The surface this binder covered, on a response regulator from Bacteroidota, had an acidic stretch on one side and a largely hydrophobic patch, flanked by lysines, on the other. The binder was a helical miniprotein of 90 residues.

Target sequence: MYRNTTAAKTLNCITDIKLIMDKNRIVLLADDDEDDRFIFQEALADVDPSVVFFSSNNGCEALERLGTRGFSPDIIFMDINMPVMNGIECLKKIKESKNYNKIPVIMYSTSGNDDARQECINLGANGFIQKPFSMMKMRDEIKNAMDSLSE

Starting binder: SLERLRRLYRKLGVSPNFQRFVDRLFDELVRQYGAEYVPQIVFAFSRLLKQVRDELRAKGLRISADDIADAVKEDFARRMREQVAEVLAE

Folding the sequences together gives this model.
């Protein structure tokens, strides 16, 4: 029996990961700011600790992850001000794609500029969150977005 | 904490003069509201600093430039007092 343990453990771990991803909501955050990613993850865990969380540093990295076989997030939160590919460029590519255009995208920005908000809506964003000044409001905004998925 | 705010100054490249201005405003608000609210005040300061950086970048300006920092000081202070008051009223 001594030779079977490693292979059985590996197979069980793969099966467990697949079951978790099939059962739980999957959230992707694209944001280049390490502190903002940490804050978001903490707030998300407070709202729903069963969520499977992934993050990306820019729009290109987010698109690469979306192209990964078997990865299908239930919702994307997208910062606007990112290097390499900003959030508006990324939103446009997602919403122009037959494969990804149905995934809800919530824009997540330090600015509440009306022109940027309207541009995001016109490009097909499903919501727009101005980054709140308190953790309590952060949890509220995330909860509202997550609750909309139950519809 | 204050260490998070200091790290942010380095990350954003805030000029020494503007850092001193922000530190004095931070100390003022901590004296006004109380030390038990330091975590909430730090959070709000971090948010506004990044917001102002992004607003300036959209105009091709940098918060590291002393003349730009001087031009935005009073607007920053007004907005910071408003945000802290709103946050602590929650």
């Amino acid at each position: 029996m001594y030779r079977n343990t490693t292979a059985a453990k590996t197979l069980n771990c793969i099966t467990d990961i697949k079951l978790i991803m099939d059962k739980n909501r999957i959230v992707l955050l694209a944001d280049d700011d390490e502190d903002d990613r940490f804050i978001f993850q903490e707030a998300l865990a407070d709202v729903d600790p069963s969520v499977v969380f992934f993050s990306s540093n820019n729009g290109c990295e987010a698109l690469e992850r979306l192209g990964t076989r078997g990865f299908s997030p239930d919702i994307i939160f997208m910062d606007i001000n990112m290097p390499v590919m900003n959030g508006i460029e990324c939103l446009k590519k997602i919403k122009e794609s037959k494969n990804y255009n149905k995934i809800p995208v919530i824009m997540y920005s330090t600015s509440g500029n009306d022109d940027a908000r309207q541009e995001c809506i016109n490009l097909g964003a499903n919501g727009f969150i101005q980054k709140p000044f308190s953790m309590m409001k952060m949890r509220d905004e995330i909860k509202n977005a997550m609750d909309s998925l139950s519809e | 904490s204050l260490e998070r705010l200091r790290r942010l100054y380095r990350k954003l490249g805030v000029s020494p003069n503007f850092q001193r201005f922000v530190d004095r405003l931070f100390d003022e608000l901590v004296r006004q509201y109380g030390a038990e609210y330091v975590p909430q005040i730090v959070f709000a300061f971090s948010r506004l600093l990044k917001q102002v950086r992004d607003e300036l970048r959209a105009k091709g300006l940098r918060i590291s430039a002393d003349d730009i920092a001087d031009a935005v000081k009073e607007d920053f202070a007004r907005r910071m007092r408003e945000q802290v008051a709103e946050v602590l009223a929650e």

At the start, the binder's helix 3 ran from the target's D33 and D36 across to F133, while helix 4 and the tail lay along F133 to K137. Every structure and outcome here reflects a model's prediction, not a laboratory measurement. Changes are to binder residues, and each mutant was compared with the parent, the best design up to that point.

## Mutant 1

We begin with R4K+R47A+Q83M+E90G. The binder's R47 formed a salt bridge with the target's D36, lay against K131, P132 and F133, and hydrogen bonded to the P132 backbone. R4 grazed the target's I39, Q83 touched F133, and E90 engaged S134, M136 and K137.

Computed binding fell sharply, and no reliable complex emerged. Losing the R47 and E90 side chains probably mattered, but the blame could not be divided.

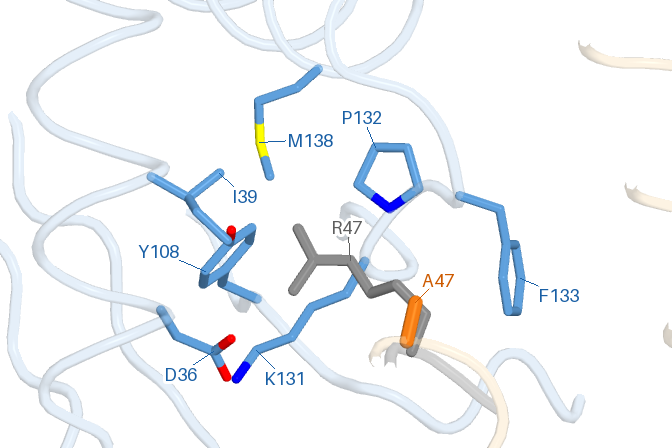
R47A near the target's D36, P132 and F133, with the old side chain gray, the new one orange and target residues blue. In every panel, a dashed line is a polar contact in that particular model; the description keeps to bonds found in a majority of the models.

## Mutant 2

Next came A44V, in helix 3, where the alanine only brushed the target's F133.

This was predicted to be advantageous, and the mutant became the parent. Valine packed against the ring, probably filling space that alanine left open, although the binder's Q51 stopped packing against the target's T110.

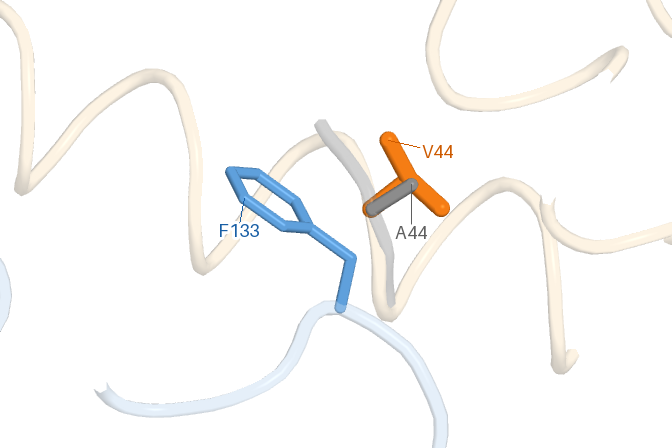
A44V beside the target's F133.

## Mutant 3

V44G then replaced that valine, which rested on the target's F133.

The change was expected to hurt badly. Glycine hardly reached the ring, and its flexibility may also have weakened the helix. Valine stayed.

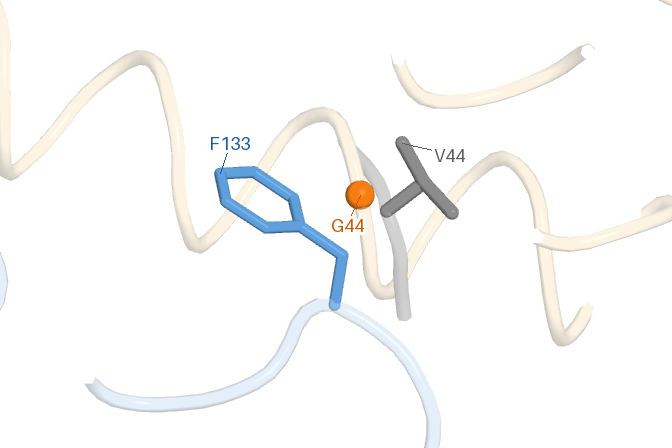
V44G and the target's F133.

## Mutant 4

E86D shortened a helix 4 glutamate paired with the target's K137.

Computed binding held steady, and the parent remained. Aspartate kept the salt bridge, suggesting that exact reach mattered little here.

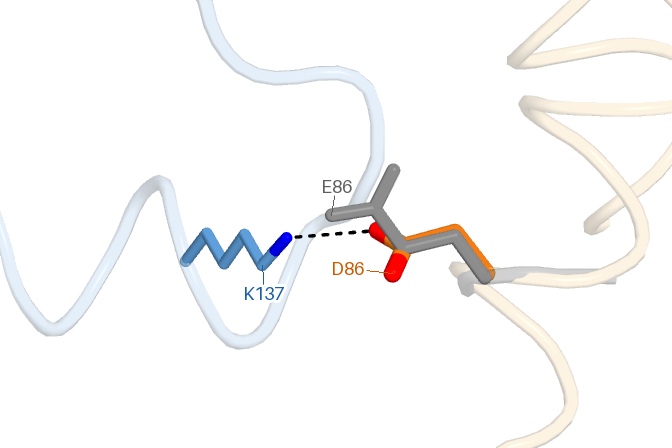
E86D with the target's K137.

## Mutant 5

One turn of helix 4 held V87, which touched the target's F133 and S134 and was changed in V87L.

Here the prediction was severe damage. Leucine retained S134 but lost F133, and the binder's E90 let go of the target's S134 and M136. The longer side chain apparently fitted poorly and displaced the tail.

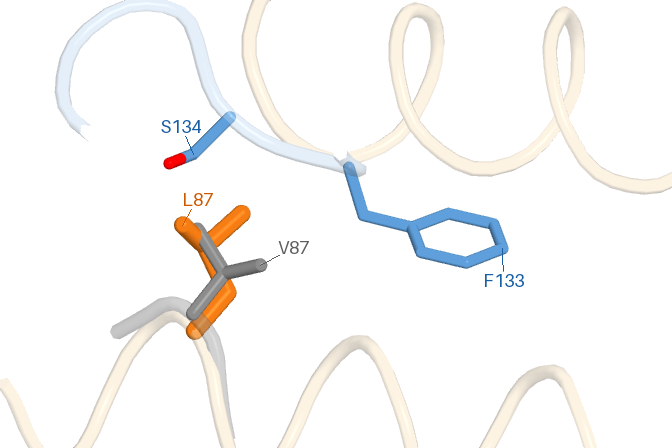
V87L next to the target's F133 and S134.

## Mutant 6

In L8V+K11R+F43M+A69G, the binder's K11 had paired with the target's D33 and D35, and F43 had covered I39 and F133 to M135. L8 and A69 had no lasting target contact.

The set was predicted to be tolerated, without displacing the parent. Arginine kept the salt bridges and methionine covered the same patch, so preserving charge and hydrophobicity may have sufficed.

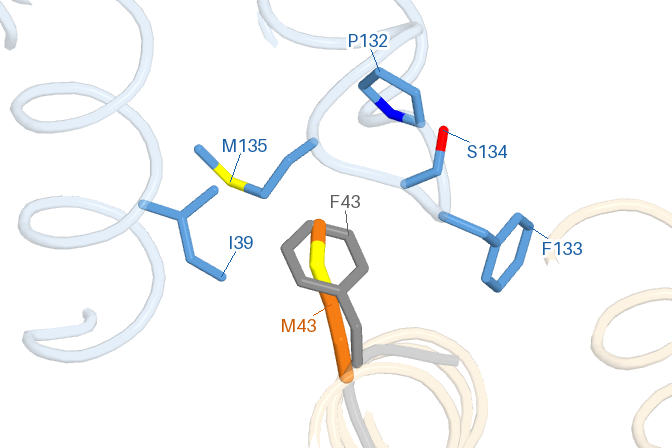
F43M against the target's I39, F133 and M135.

## Mutant 7

K11R+Y37F+F43M+V72S repeated those changes facing the target's acids and hydrophobic patch, adding others at the binder's Y37 and V72, both off the interface.

Again computed binding was essentially unchanged, and the parent stayed. R11 now also reached the target's E34, while E90 lost its packing against K137. An extra salt bridge brought this combination no evident benefit.

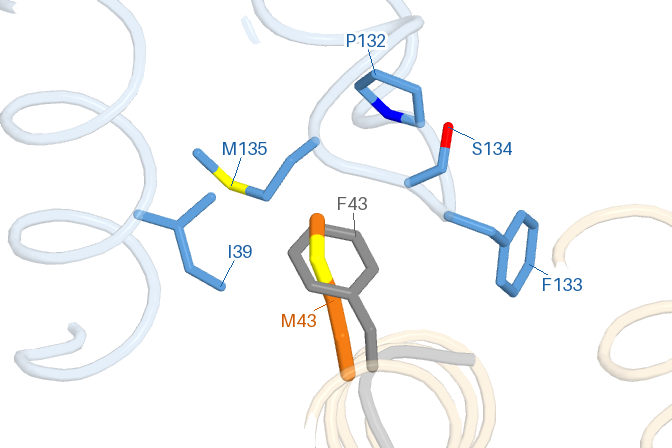
F43M among the target's I39, P132, F133, S134 and M135.

## Mutant 8

A71S altered a helix 4 alanine with no persistent target contact.

Computed binding went up, making this the new parent. Serine made no contact either. Elsewhere, the binder's Q51 packed against the target's T110 again and R47 lost a hydrogen bond to Y108, but both shifts had also accompanied E86D and V87L, so they did not explain the gain.

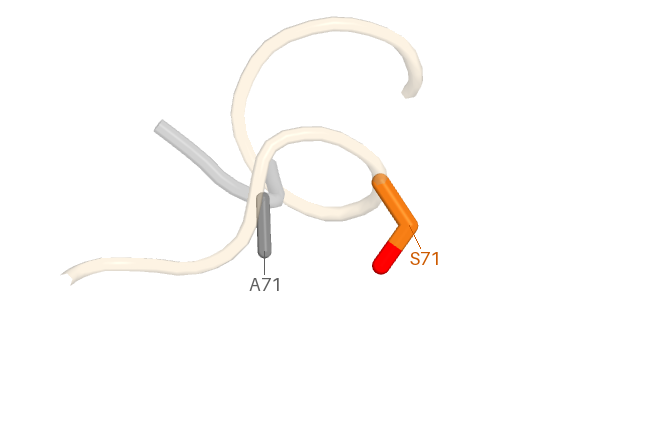
A71S, with no target residue close enough to draw.

## Mutant 9

R4S+F43M+R47E+E90K reversed the charges of the binder's R47, paired with the target's D36, and E90, paired with K137. F43 lay on the hydrophobic patch, while R4 had no stable partner.

The combination was predicted to be highly damaging and gave no dependable pose. Each reversal would set like charges together, making them likelier culprits than F43M, which had been tolerated in other combinations.

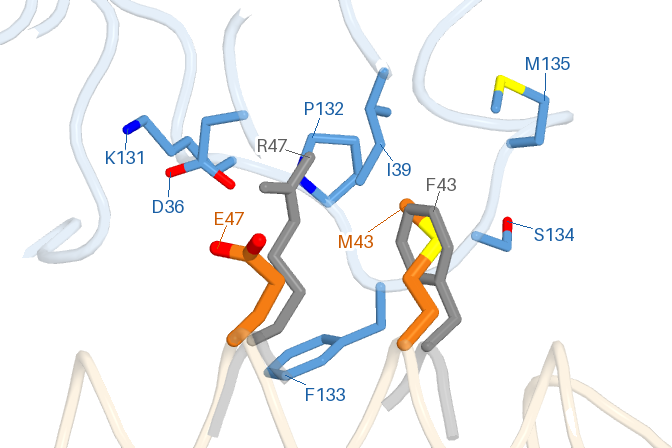
R47E and F43M, with the target's D36, I39 and K131 to M135.

## Mutant 10

V38Q put a polar side chain at a helix 3 position that did not engage the target.

It was expected neither to help nor to hurt, and was not kept. Glutamine likewise stayed clear of the interface.

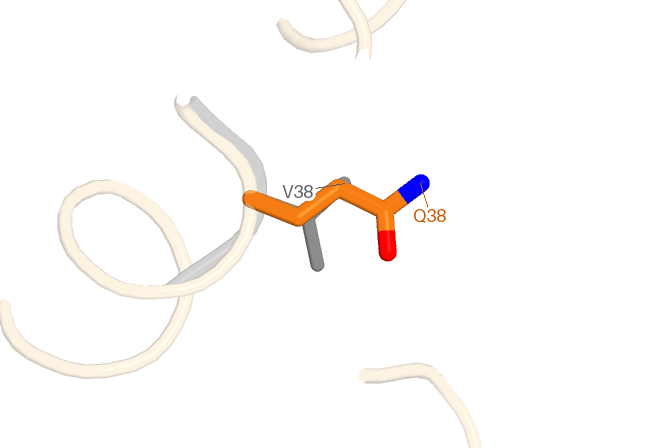
V38Q, with no target residue within drawing range.

## Mutant 11

Back in helix 4, Q83V replaced a glutamine lying against the target's F133.

Computed binding went down. Valine still touched the ring, so the contacts offered no clear explanation. Perhaps its short, branched shape fitted less well.

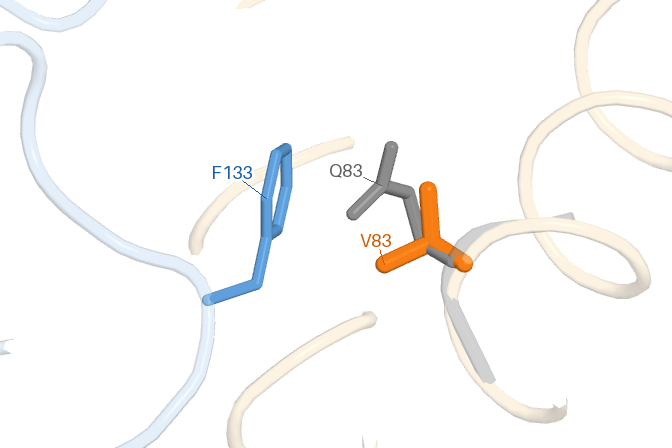
Q83V alongside the target's F133.

## Mutant 12

Q83E gave the same neighbor of the target's F133 a negative charge.

This too was expected to hurt, although the contact survived. With valine and glutamate both disfavored, the position seemed to prefer glutamine's combination of length and neutrality.

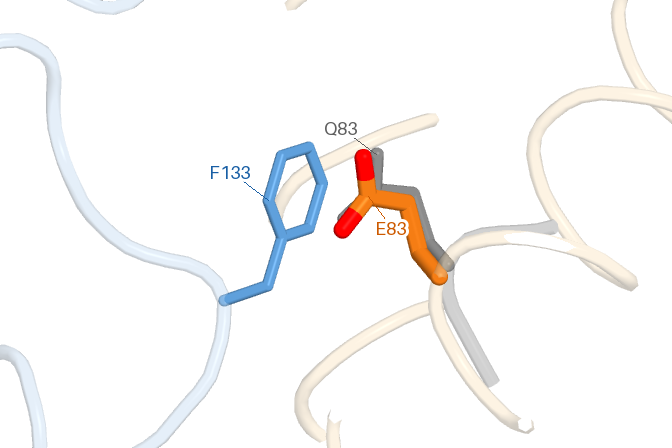
Q83E near the target's F133.

## Mutant 13

R47K exchanged the helix 3 arginine that linked the target's D36 with K131, P132 and F133.

Computed binding dropped steeply. Lysine preserved the D36 salt bridge and the F133 contact, but lost K131 and P132, including the backbone hydrogen bond. Charge alone was apparently insufficient: arginine's broad, flat guanidinium group can serve several partners at once.

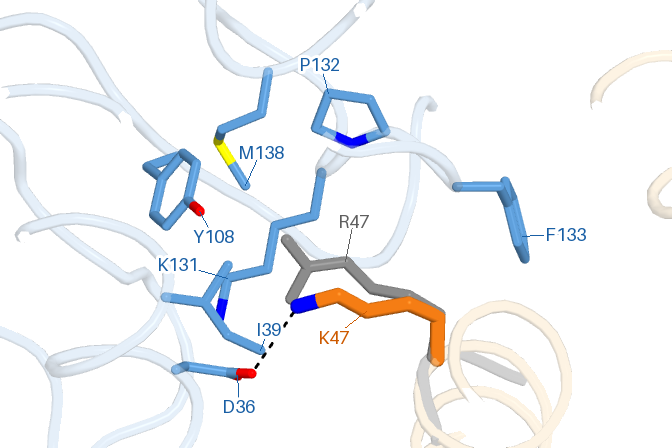
R47K amid the target's D36, K131, P132 and F133.

## Mutant 14

E90L changed the binder's last residue, which hydrogen bonded to the target's S134, touched M136 and paired with K137.

The prediction was that this would hurt. Leucine held no lasting contact, suggesting that polar interactions had pinned the tail in place.

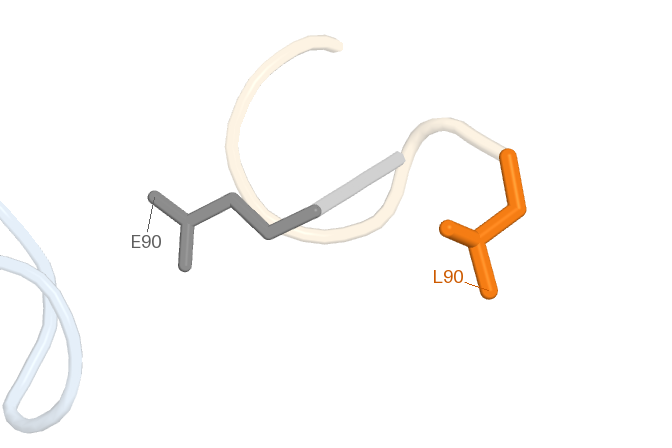
E90L, with the old binder laid onto the new pose and no target residue close enough to draw.

## Mutant 15

R7E+K11E+K50L+E90M involved the binder's K11, paired with the target's D33 and D35, and K50, paired with D33 and D36. E90 held K137, while R7 had no consistent contact in this parent.

These changes were predicted to be very damaging, leaving no trustworthy complex. Negative charge facing the acidic stretch probably added repulsion to the loss of salt bridges, though no single change was isolated.

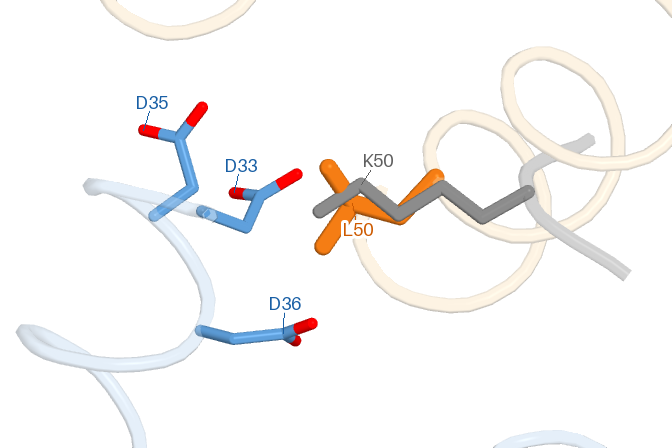
K50L facing the target's D33, D35 and D36.

## Mutant 16

D27A+V38Q+L61R+A85P changed helices 2, 3 and 4 and a loop, all at positions without sustained target contact.

Together they were expected to help, and the mutant became the parent. None of the new residues engaged the target, and the binder's E86 lost its salt bridge to K137, so the contacts did not account for the gain. V38Q alone had been neutral, and the others were never tried separately.

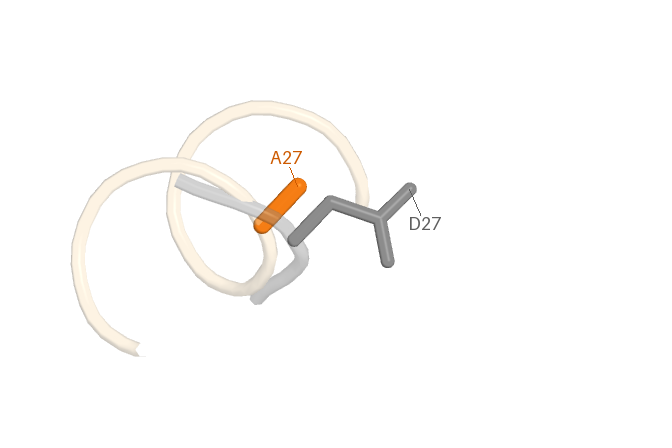
D27A, with no target residue near enough to show.

## What this target wanted

The best design carried A44V+A71S+D27A+V38Q+L61R+A85P. Its computed binding was far better than the starting binder's, with a confidently modelled interface.

Final binder: SLERLRRLYRKLGVSPNFQRFVDRLFAELVRQYGAEYQPQIVFVFSRLLKQVRDELRAKGRRISADDIADSVKEDFARRMREQVPEVLAE

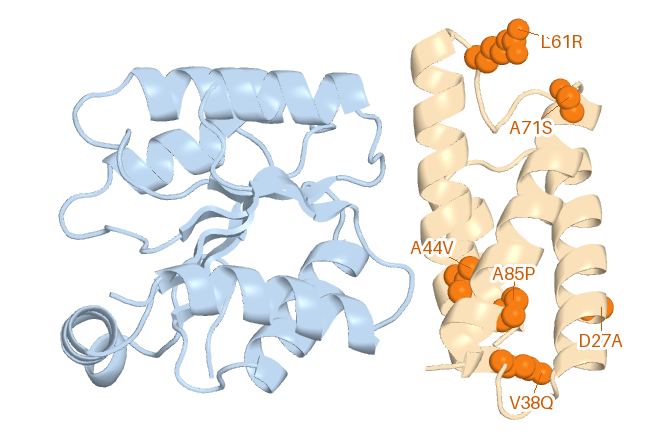
The final complex, with the target pale blue, the binder pale orange and side chains that differ from the start as orange spheres.

The predictions favored a snug enclosure of the target's F133, built from the binder's F43, V44, R47, L48, Q51, Q83 and V87. Valine was preferred at 44 and 87, glutamine at 83 and specifically arginine at 47, while methionine was tolerated at 43 in combinations.

Around that core, the modelled interface set the binder's positive R7, K11 and K50 against the target's D33, D35 and D36. The binder's Q51 and D54, never varied, hydrogen bonded to the target's T110, and D54 also to N81. Glutamate was favored at 90, facing the target's S134 and K137.

The predictions argued against glycine at 44, lysine at 47, valine or glutamate at 83, leucine at 87 or 90, and combinations that set like charges against each other across the interface.